Single-residue edits to a minibinder against thiamine-triphosphatase

The binder covered a surface of mammalian thiamine-triphosphatase made up of a strand with its backbone open to pairing, the helix that follows it, and neighbouring strands and loops bearing both charged and aromatic side chains. All structures and binding outcomes described here were predicted by computation, and none was measured.

Target sequence: MAQGLIEVERKFIPGPATEERLQELGSTLEHQITFRDSYYDTPELRLMRADHWLRQREGSGWELKCPGAAGVSGPHTEYMELTAEPAIVAKLCEVLGAEVLGAGGMAAVLGPLGLQEVASFVTKRSAWKLVLLGAEELPLRVDLDTADFGYAVGEVEALVHEEAEVPTALEKIHSLSSLLGVPAQEKPPAKLIVYLQRFQPQDYELLLEVNRSRETTGSQTSRQ

Starting binder, 63 residues: MSRDELRRMAREVFSRPTFQREMRAAGYEIDLDALDSDDDSGFIAAARGPNGETVARFAPPPN

Predicted starting complex, target first:
Amino acid sequence: MAQGLIEVERKFIPGPATEERLQELGSTLEHQITFRDSYYDTPELRLMRADHWLRQREGSGWELKCPGAAGVSGPHTEYMELTAEPAIVAKLCEVLGAEVLGAGGMAAVLGPLGLQEVASFVTKRSAWKLVLLGAEELPLRVDLDTADFGYAVGEVEALVHEEAEVPTALEKIHSLSSLLGVPAQEKPPAKLIVYLQRFQPQDYELLLEVNRSRETTGSQTSRQ
Amino acid sequence: MSRDELRRMAREVFSRPTFQREMRAAGYEIDLDALDSDDDSGFIAAARGPNGETVARFAPPPN
């Protein structure tokens, strides 16, 4: 029985021939869009350090990504994404240990919660649709993003109905990297992470510190 | 078991009295039984907005 659609995705670094290869594979450019993402956190990065990611996207509104398991992530790990502002406010209050007065939505709580913009950048996205042919067709979305600070990154996404389909979807996505002529083994960082590395290096170092602690959990005492 | 953990977390959050008051004040209806339903859209359908929009979804790691 299906439990809803599962997004399987992999990032890659586009090359100069990536769009030509997409066209040769029969891909269709569905649209091009430009949007600004603005990310918010406390000065201590209390949300990101708790694996919570608060974003406002031009034209779409607020989103908060919340982890499921205690900070575990991987290519199959999913997040709960909240898109209604009252839900986001309630969750932020829980994470930050605060009670916010007033019901004015996200705009009203940024100040009282100590949330400030930590990153803001514009993305140009070319969204492509591709269907890989074979014994079973798999519709793929390919996004080619260029951020205004000069970072380009692509993403292949497949939608499957059951967890059992995920390994096969990943294999087909990996094979697509070969067909596009891009290195299959690269796991490029998200745009936000590159932004922090370049423009907010103290914030980036705090995140590296948390990641090191998670990677060495077996050899270090876990914080409570 | 990440979807099971996410459903448990959503149920805990959506069950809180303060959460329910905030959502209802904004015109959202809370349906905790829908949290366990199998929705082919990939959304966690525990609450609906005043225009039928959903409140939460399963999503890949941050981009």

In the starting model, binder Val55, Arg57 and Ala59 paired backbone to backbone with target Thr83, Glu81 and Tyr79. The binder's first helix lay over target Glu78 to Met80, its second helix met target Pro86, Ala87 and Ala90, and its proline-rich tail reached target Trp53 and Lys65. This design was the first running best.

Trial 1. Glutamate in place of Ile44, in the binder's fourth helix, was predicted to make the binder stick more tightly. The isoleucine had rested against target Met80, whereas the glutamate had no lasting partner in this model. Binder Phe43 now met Met80, and binder Asn63 reached target Lys11. The benefit may have been indirect, with an aromatic ring taking over the covering of the methionine. The edit was carried forward.

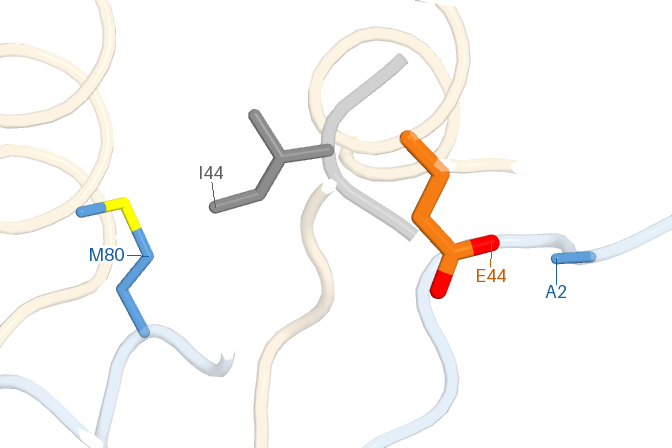
Glutamate in place of Ile44, with the old side chain gray, the new one orange, and target Ala2 and Met80 blue. In every panel, a dashed line is a polar contact in that particular model; the text follows the consensus of the predictions, so the two can differ.

Trial 2. Bearing isoleucine in place of Pro61, in the tail, the binder was expected to bind far less strongly. The proline had lain against target Thr77 and Tyr79, and the variant could not be placed reliably on the target. Proline restricts the backbone and often sits well against aromatic rings, so the edit may have cost both stiffness and fit. Pro61 was retained.

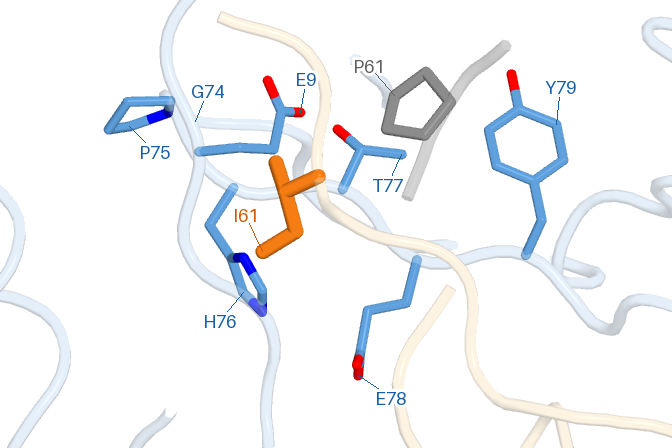
Isoleucine in place of Pro61, overlaid on the earlier pose, with target residues including Thr77, Glu78 and Tyr79.

Trial 3. The variant with arginine in place of Ala59, in the binder's strand, looked in the predictions like a much worse binder than the running best. The alanine had shared a backbone hydrogen bond with target Tyr79 and fitted against target Glu81. No dependable arrangement emerged with arginine. Although the nearby glutamate offered an opposite charge, there was probably too little room for a long side chain. The edit was dropped.

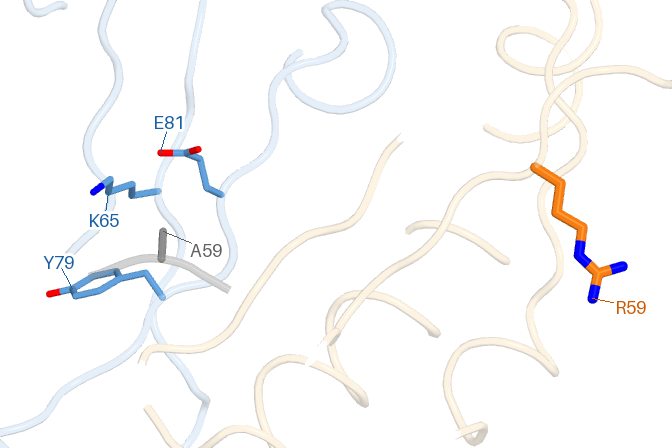
Arginine in place of Ala59, overlaid on the earlier pose, with target Lys65, Tyr79 and Glu81.

Trial 4. With isoleucine in place of Glu22, in the second helix, the calculations indicated that binding would probably be improved. The glutamate had only grazed target Pro86 and Ala103, while the isoleucine settled against target Pro86 and Ala90. Those nonpolar side chains offer nothing to a carboxylate, so a hydrocarbon plausibly covered them better. Binder Arg57 also came close to the similarly charged target Lys65, evidently without cancelling the gain. The edit joined Glu44 in the running best.

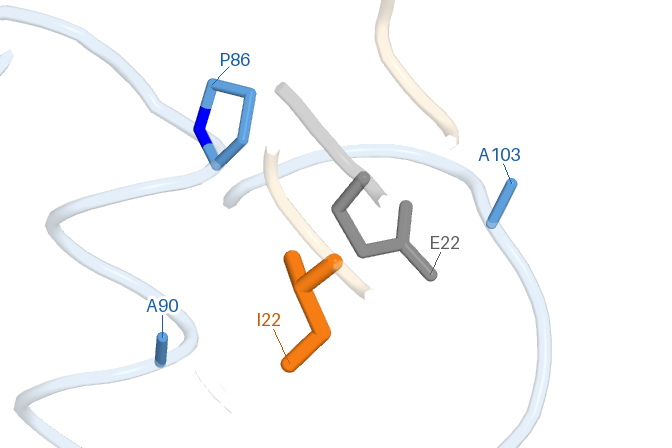
Isoleucine in place of Glu22, with target Pro86, Ala90 and Ala103.

Trial 5. Put simply, valine in place of Pro60, just beyond the strand, made the modelled binder stick far less tightly. The proline had touched target Glu9, and its backbone had formed a hydrogen bond with target Lys65. The variant sat differently on the target, leaving the valine without a stable contact. The proline ring may have been needed to hold the backbone facing Lys65. The running best was unchanged.

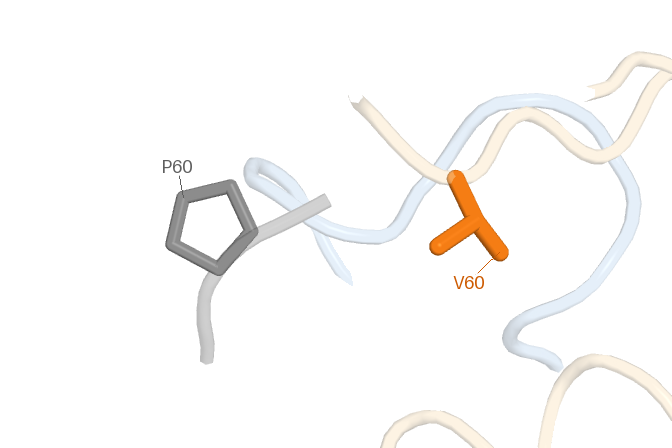
Valine in place of Pro60, with the old binder overlaid on the new pose and no target residue drawn.

Trial 6. Carrying leucine in place of Ala59, in the strand, the binder was predicted to bind much less strongly. The alanine's backbone pairing with target Tyr79 and its contact with target Glu81 gave way to an uncertain placement of the whole binder. Since a nonpolar replacement had now fared poorly, as the charged arginine had, bulk seemed the likelier cause than charge. Alanine was kept.

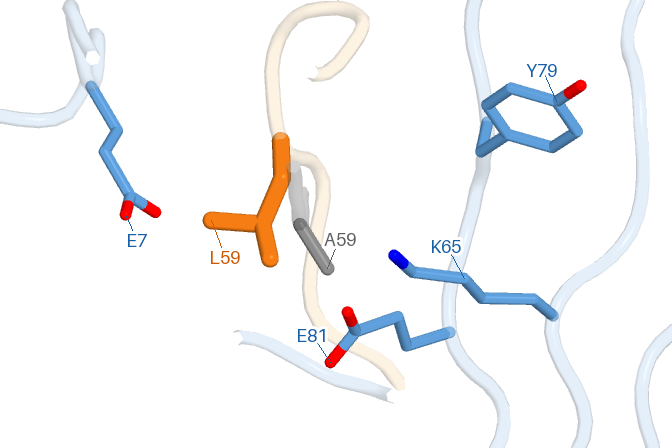
Leucine in place of Ala59, with target Glu7, Lys65, Tyr79 and Glu81.

Trial 7. The variant with valine in place of Phe43, in the fourth helix, was computed to be a far worse binder than the running best. The phenylalanine had covered target Met80, but valine, presumably too short, held no consistent contact. In the first helix, Arg3 lost its salt bridge to target Glu78, and Leu6 left target Glu78 and Tyr79. New contacts from binder Met1 to Glu78 and binder Val13 to Met80 apparently did not compensate. The edit was discarded.

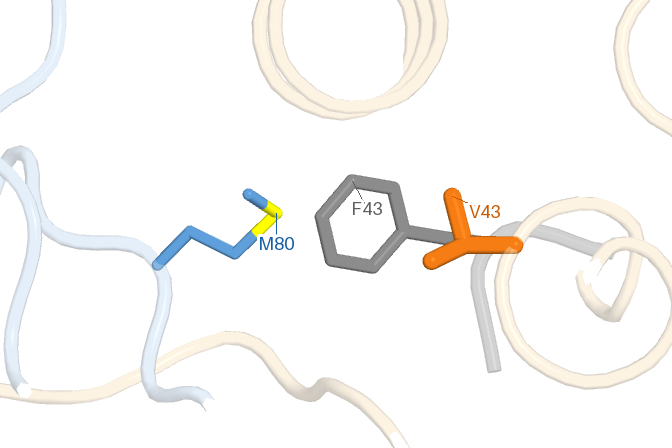
Valine in place of Phe43, with target Met80.

Trial 8. With leucine in place of Asp40, also in the fourth helix, binding was expected to be severely compromised. The aspartate had lain against target Gly4, and the leucine variant had no trustworthy bound position. That modest contact did not explain so large a loss. Aspartate can stabilize the start of a helix, so a role in the binder's own fold was possible. Asp40 stayed.

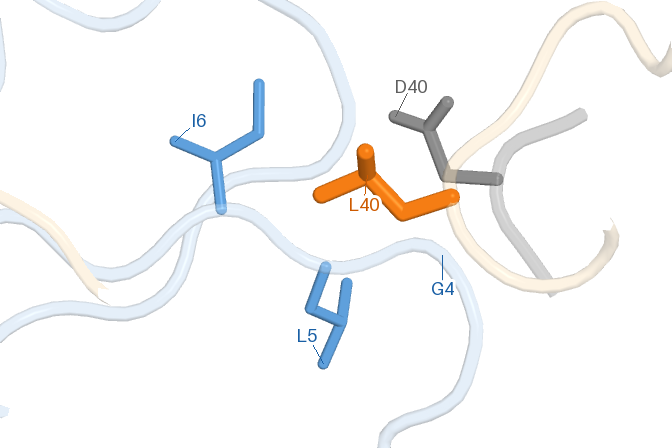
Leucine in place of Asp40, with target Gly4, Leu5 and Ile6.

Trial 9. Arginine in place of Ala56, in the strand, made the binder stick far less tightly in the prediction. The alanine had only brushed target Met80, Glu81 and Leu82, and with arginine the binder's position became uncertain. Light contact did not necessarily mean spare room: a large charged side chain here may have kept the two strands from closing together. The edit was not kept.

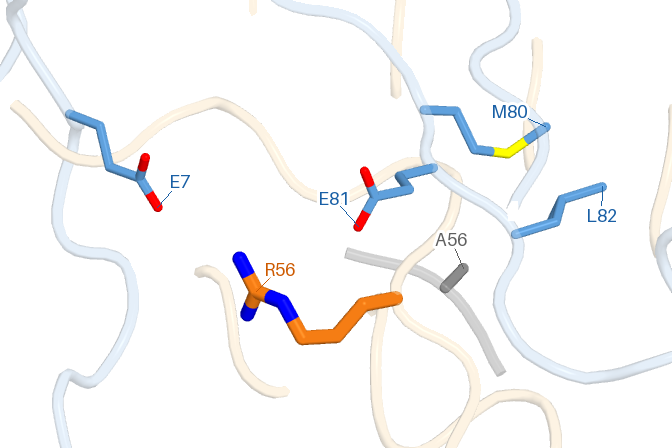
Arginine in place of Ala56, overlaid on the earlier pose, with target Glu7, Met80, Glu81 and Leu82.

Trial 10. Bearing tyrosine in place of Met23, in the second helix, the binder was computed to bind far less strongly. The methionine had nestled against target Pro86 and Ala87, and no reliable complex was obtained with tyrosine. A flexible nonpolar chain could probably adapt to the start of the target helix in a way that a rigid ring with a hydroxyl could not. Met23 remained.

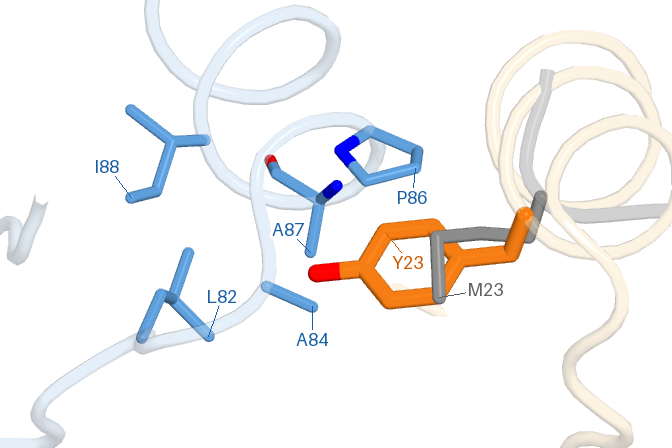
Tyrosine in place of Met23, overlaid on the earlier pose, with target residues including Ala84, Pro86 and Ala87.

Trial 11. The variant with glycine in place of Arg57, in the strand, looked in the modelling like a much worse binder than the running best. Despite the positive charge of target Lys65 nearby, the arginine had formed salt bridges with target Glu7 and Glu81 and paired with the Glu81 backbone. The glycine variant could not be positioned with confidence. Both the lost charge pairing and a floppier strand may have contributed. Arginine was retained.

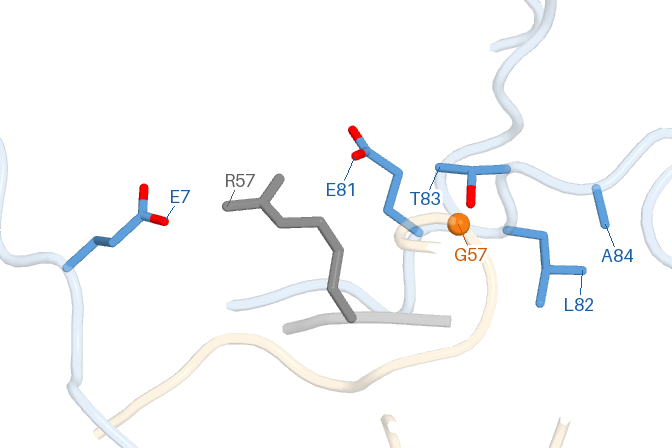
Glycine in place of Arg57, overlaid on the earlier pose, with target residues including Glu7, Glu81 and Thr83.

Trial 12. With isoleucine in place of Phe58, in the strand, the prediction was that binding would probably be compromised. The phenylalanine had merely skimmed target Glu7, Glu78 and Tyr79, and the isoleucine made fuller contact with Glu78. However, binder Arg3 lost its hydrogen bonds to the backbone of target Gly4 and Leu5 while picking up target Glu163. The ring may therefore have helped to position the first helix. The edit was set aside.

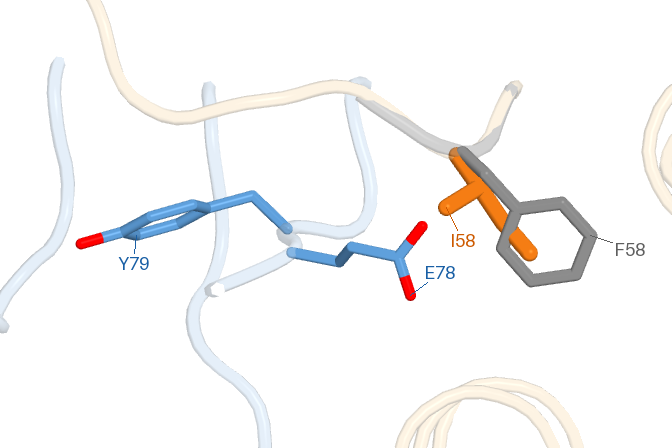
Isoleucine in place of Phe58, with target Glu78 and Tyr79.

Trial 13. Tyrosine in place of Leu6, in the first helix, was predicted to make the binder stick much less tightly. The leucine had fitted against target Glu78, Tyr79 and Met80, whereas the tyrosine found no firm contact and the binder shifted. Binder Arg3 lost its hold on target Leu5 and Ile6 and its salt bridge to Glu78, while binder Met1, Met9 and Val13 gained contacts with target Glu78, Gly68 and Met80, respectively. The ring was probably too large for the site. Leu6 was kept.

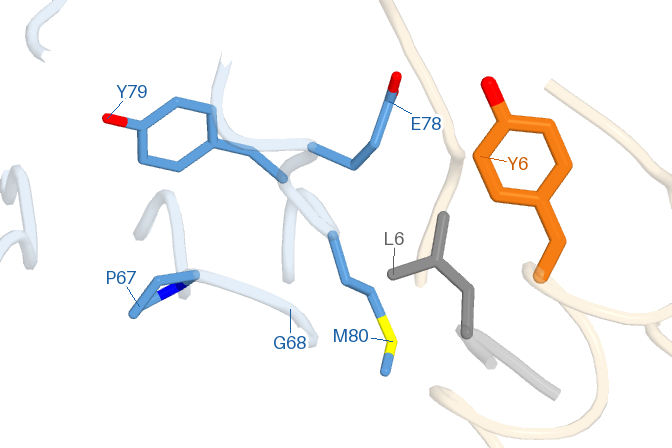
Tyrosine in place of Leu6, with target Pro67, Gly68, Glu78, Tyr79 and Met80.

Trial 14. Bearing isoleucine in place of Pro62, in the tail, the binder was expected to bind more strongly. The proline had touched target Trp53, Lys65 and Tyr79. The isoleucine gave up Tyr79, kept the other two, reached target Ala190 and Leu192, and formed a hydrogen bond through its backbone with target Lys11. A larger nonpolar side chain on a freer backbone seemed to fill this largely hydrophobic site better. The edit was carried forward.

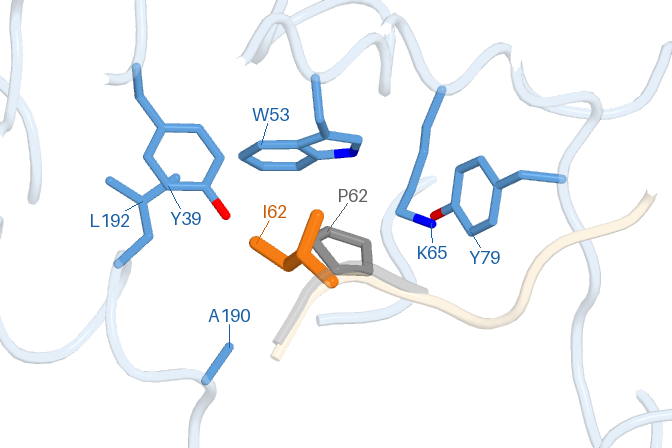
Isoleucine in place of Pro62, with target Tyr39, Trp53, Lys65, Tyr79, Ala190 and Leu192.

Trial 15. The variant with leucine in place of Ala59, now made in the design carrying Ile62, looked in the predictions like a far worse binder than the running best. The alanine had still paired with target Tyr79 and touched target Glu81, and leucine again left the complex poorly defined. The altered tail had apparently created no extra room beside the strand. The edit was dropped.

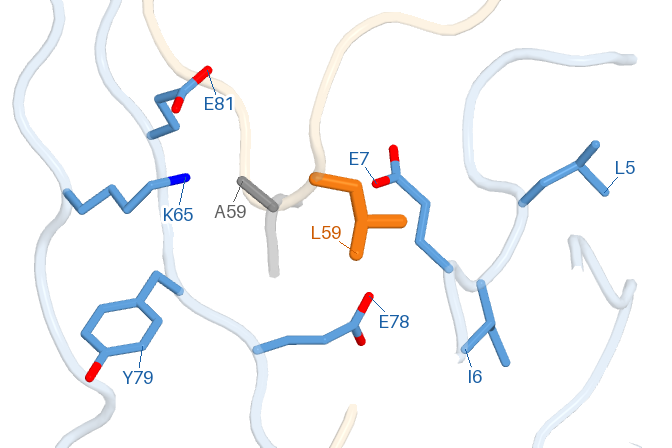
Leucine in place of Ala59, overlaid on the earlier pose, with target residues including Glu7, Lys65, Tyr79 and Glu81.

Trial 16. With isoleucine in place of Val55, in the loop leading into the strand, binding was predicted to be compromised. Both residues paired with the backbone of target Thr83 and rested on target Ala84, and in the variant binder Arg57 also pressed against target Glu81. These contacts did not account for the decline. Valine was retained.

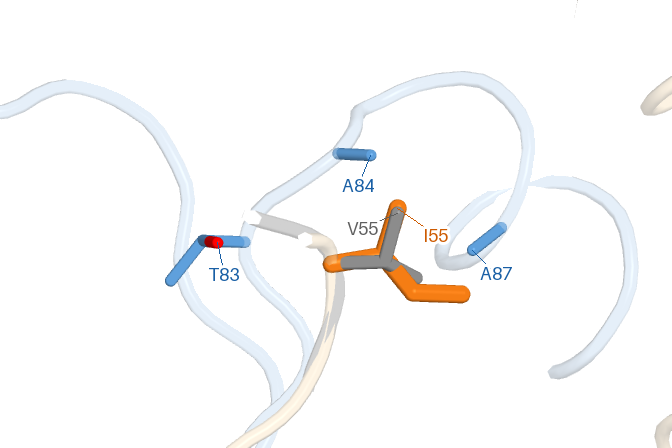
Isoleucine in place of Val55, with target Thr83, Ala84 and Ala87.

The best design overall combined isoleucine in place of Glu22, glutamate in place of Ile44 and isoleucine in place of Pro62. It was predicted to bind far better than the starting design, and its interface was modelled with confidence.

Final binder: MSRDELRRMAREVFSRPTFQRIMRAAGYEIDLDALDSDDDSGFEAAARGPNGETVARFAPPIN

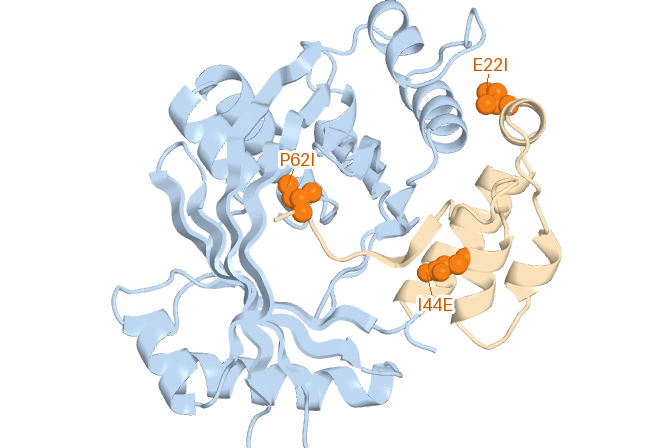
The final complex, with the target pale blue, the binder pale orange, and the side chains that differ from the start as orange spheres.

The predictions favored a binder that paired its backbone with target Tyr79, Glu81 and Thr83. Along that stretch they preferred small side chains at binder positions 56 and 59, arginine at 57 to meet target Glu7 and Glu81, and valine at 55 and phenylalanine at 58 over isoleucine. In the tail, they favored prolines at 60 and 61, followed by a branched hydrophobic residue at 62 reaching target Trp53, Ala190 and Leu192.

On the binder's helices, the preference was for nonpolar side chains of matching size: Leu6 and Phe43 at target Met80, and Ile22 and Met23 around target Pro86. Acidic residues were favored over aliphatic ones at binder positions 40 and 44, near the target's amino terminus, where Glu44 formed a hydrogen bond with target Gln3 in the final model. The changes to avoid, by these predictions, were added bulk at binder position 56 or 59, tyrosine at 6 or 23, a much shorter side chain at 43 or 57, loss of proline at 60 or 61, and probably anything that drew binder Arg3 away from target Leu5 and Glu78.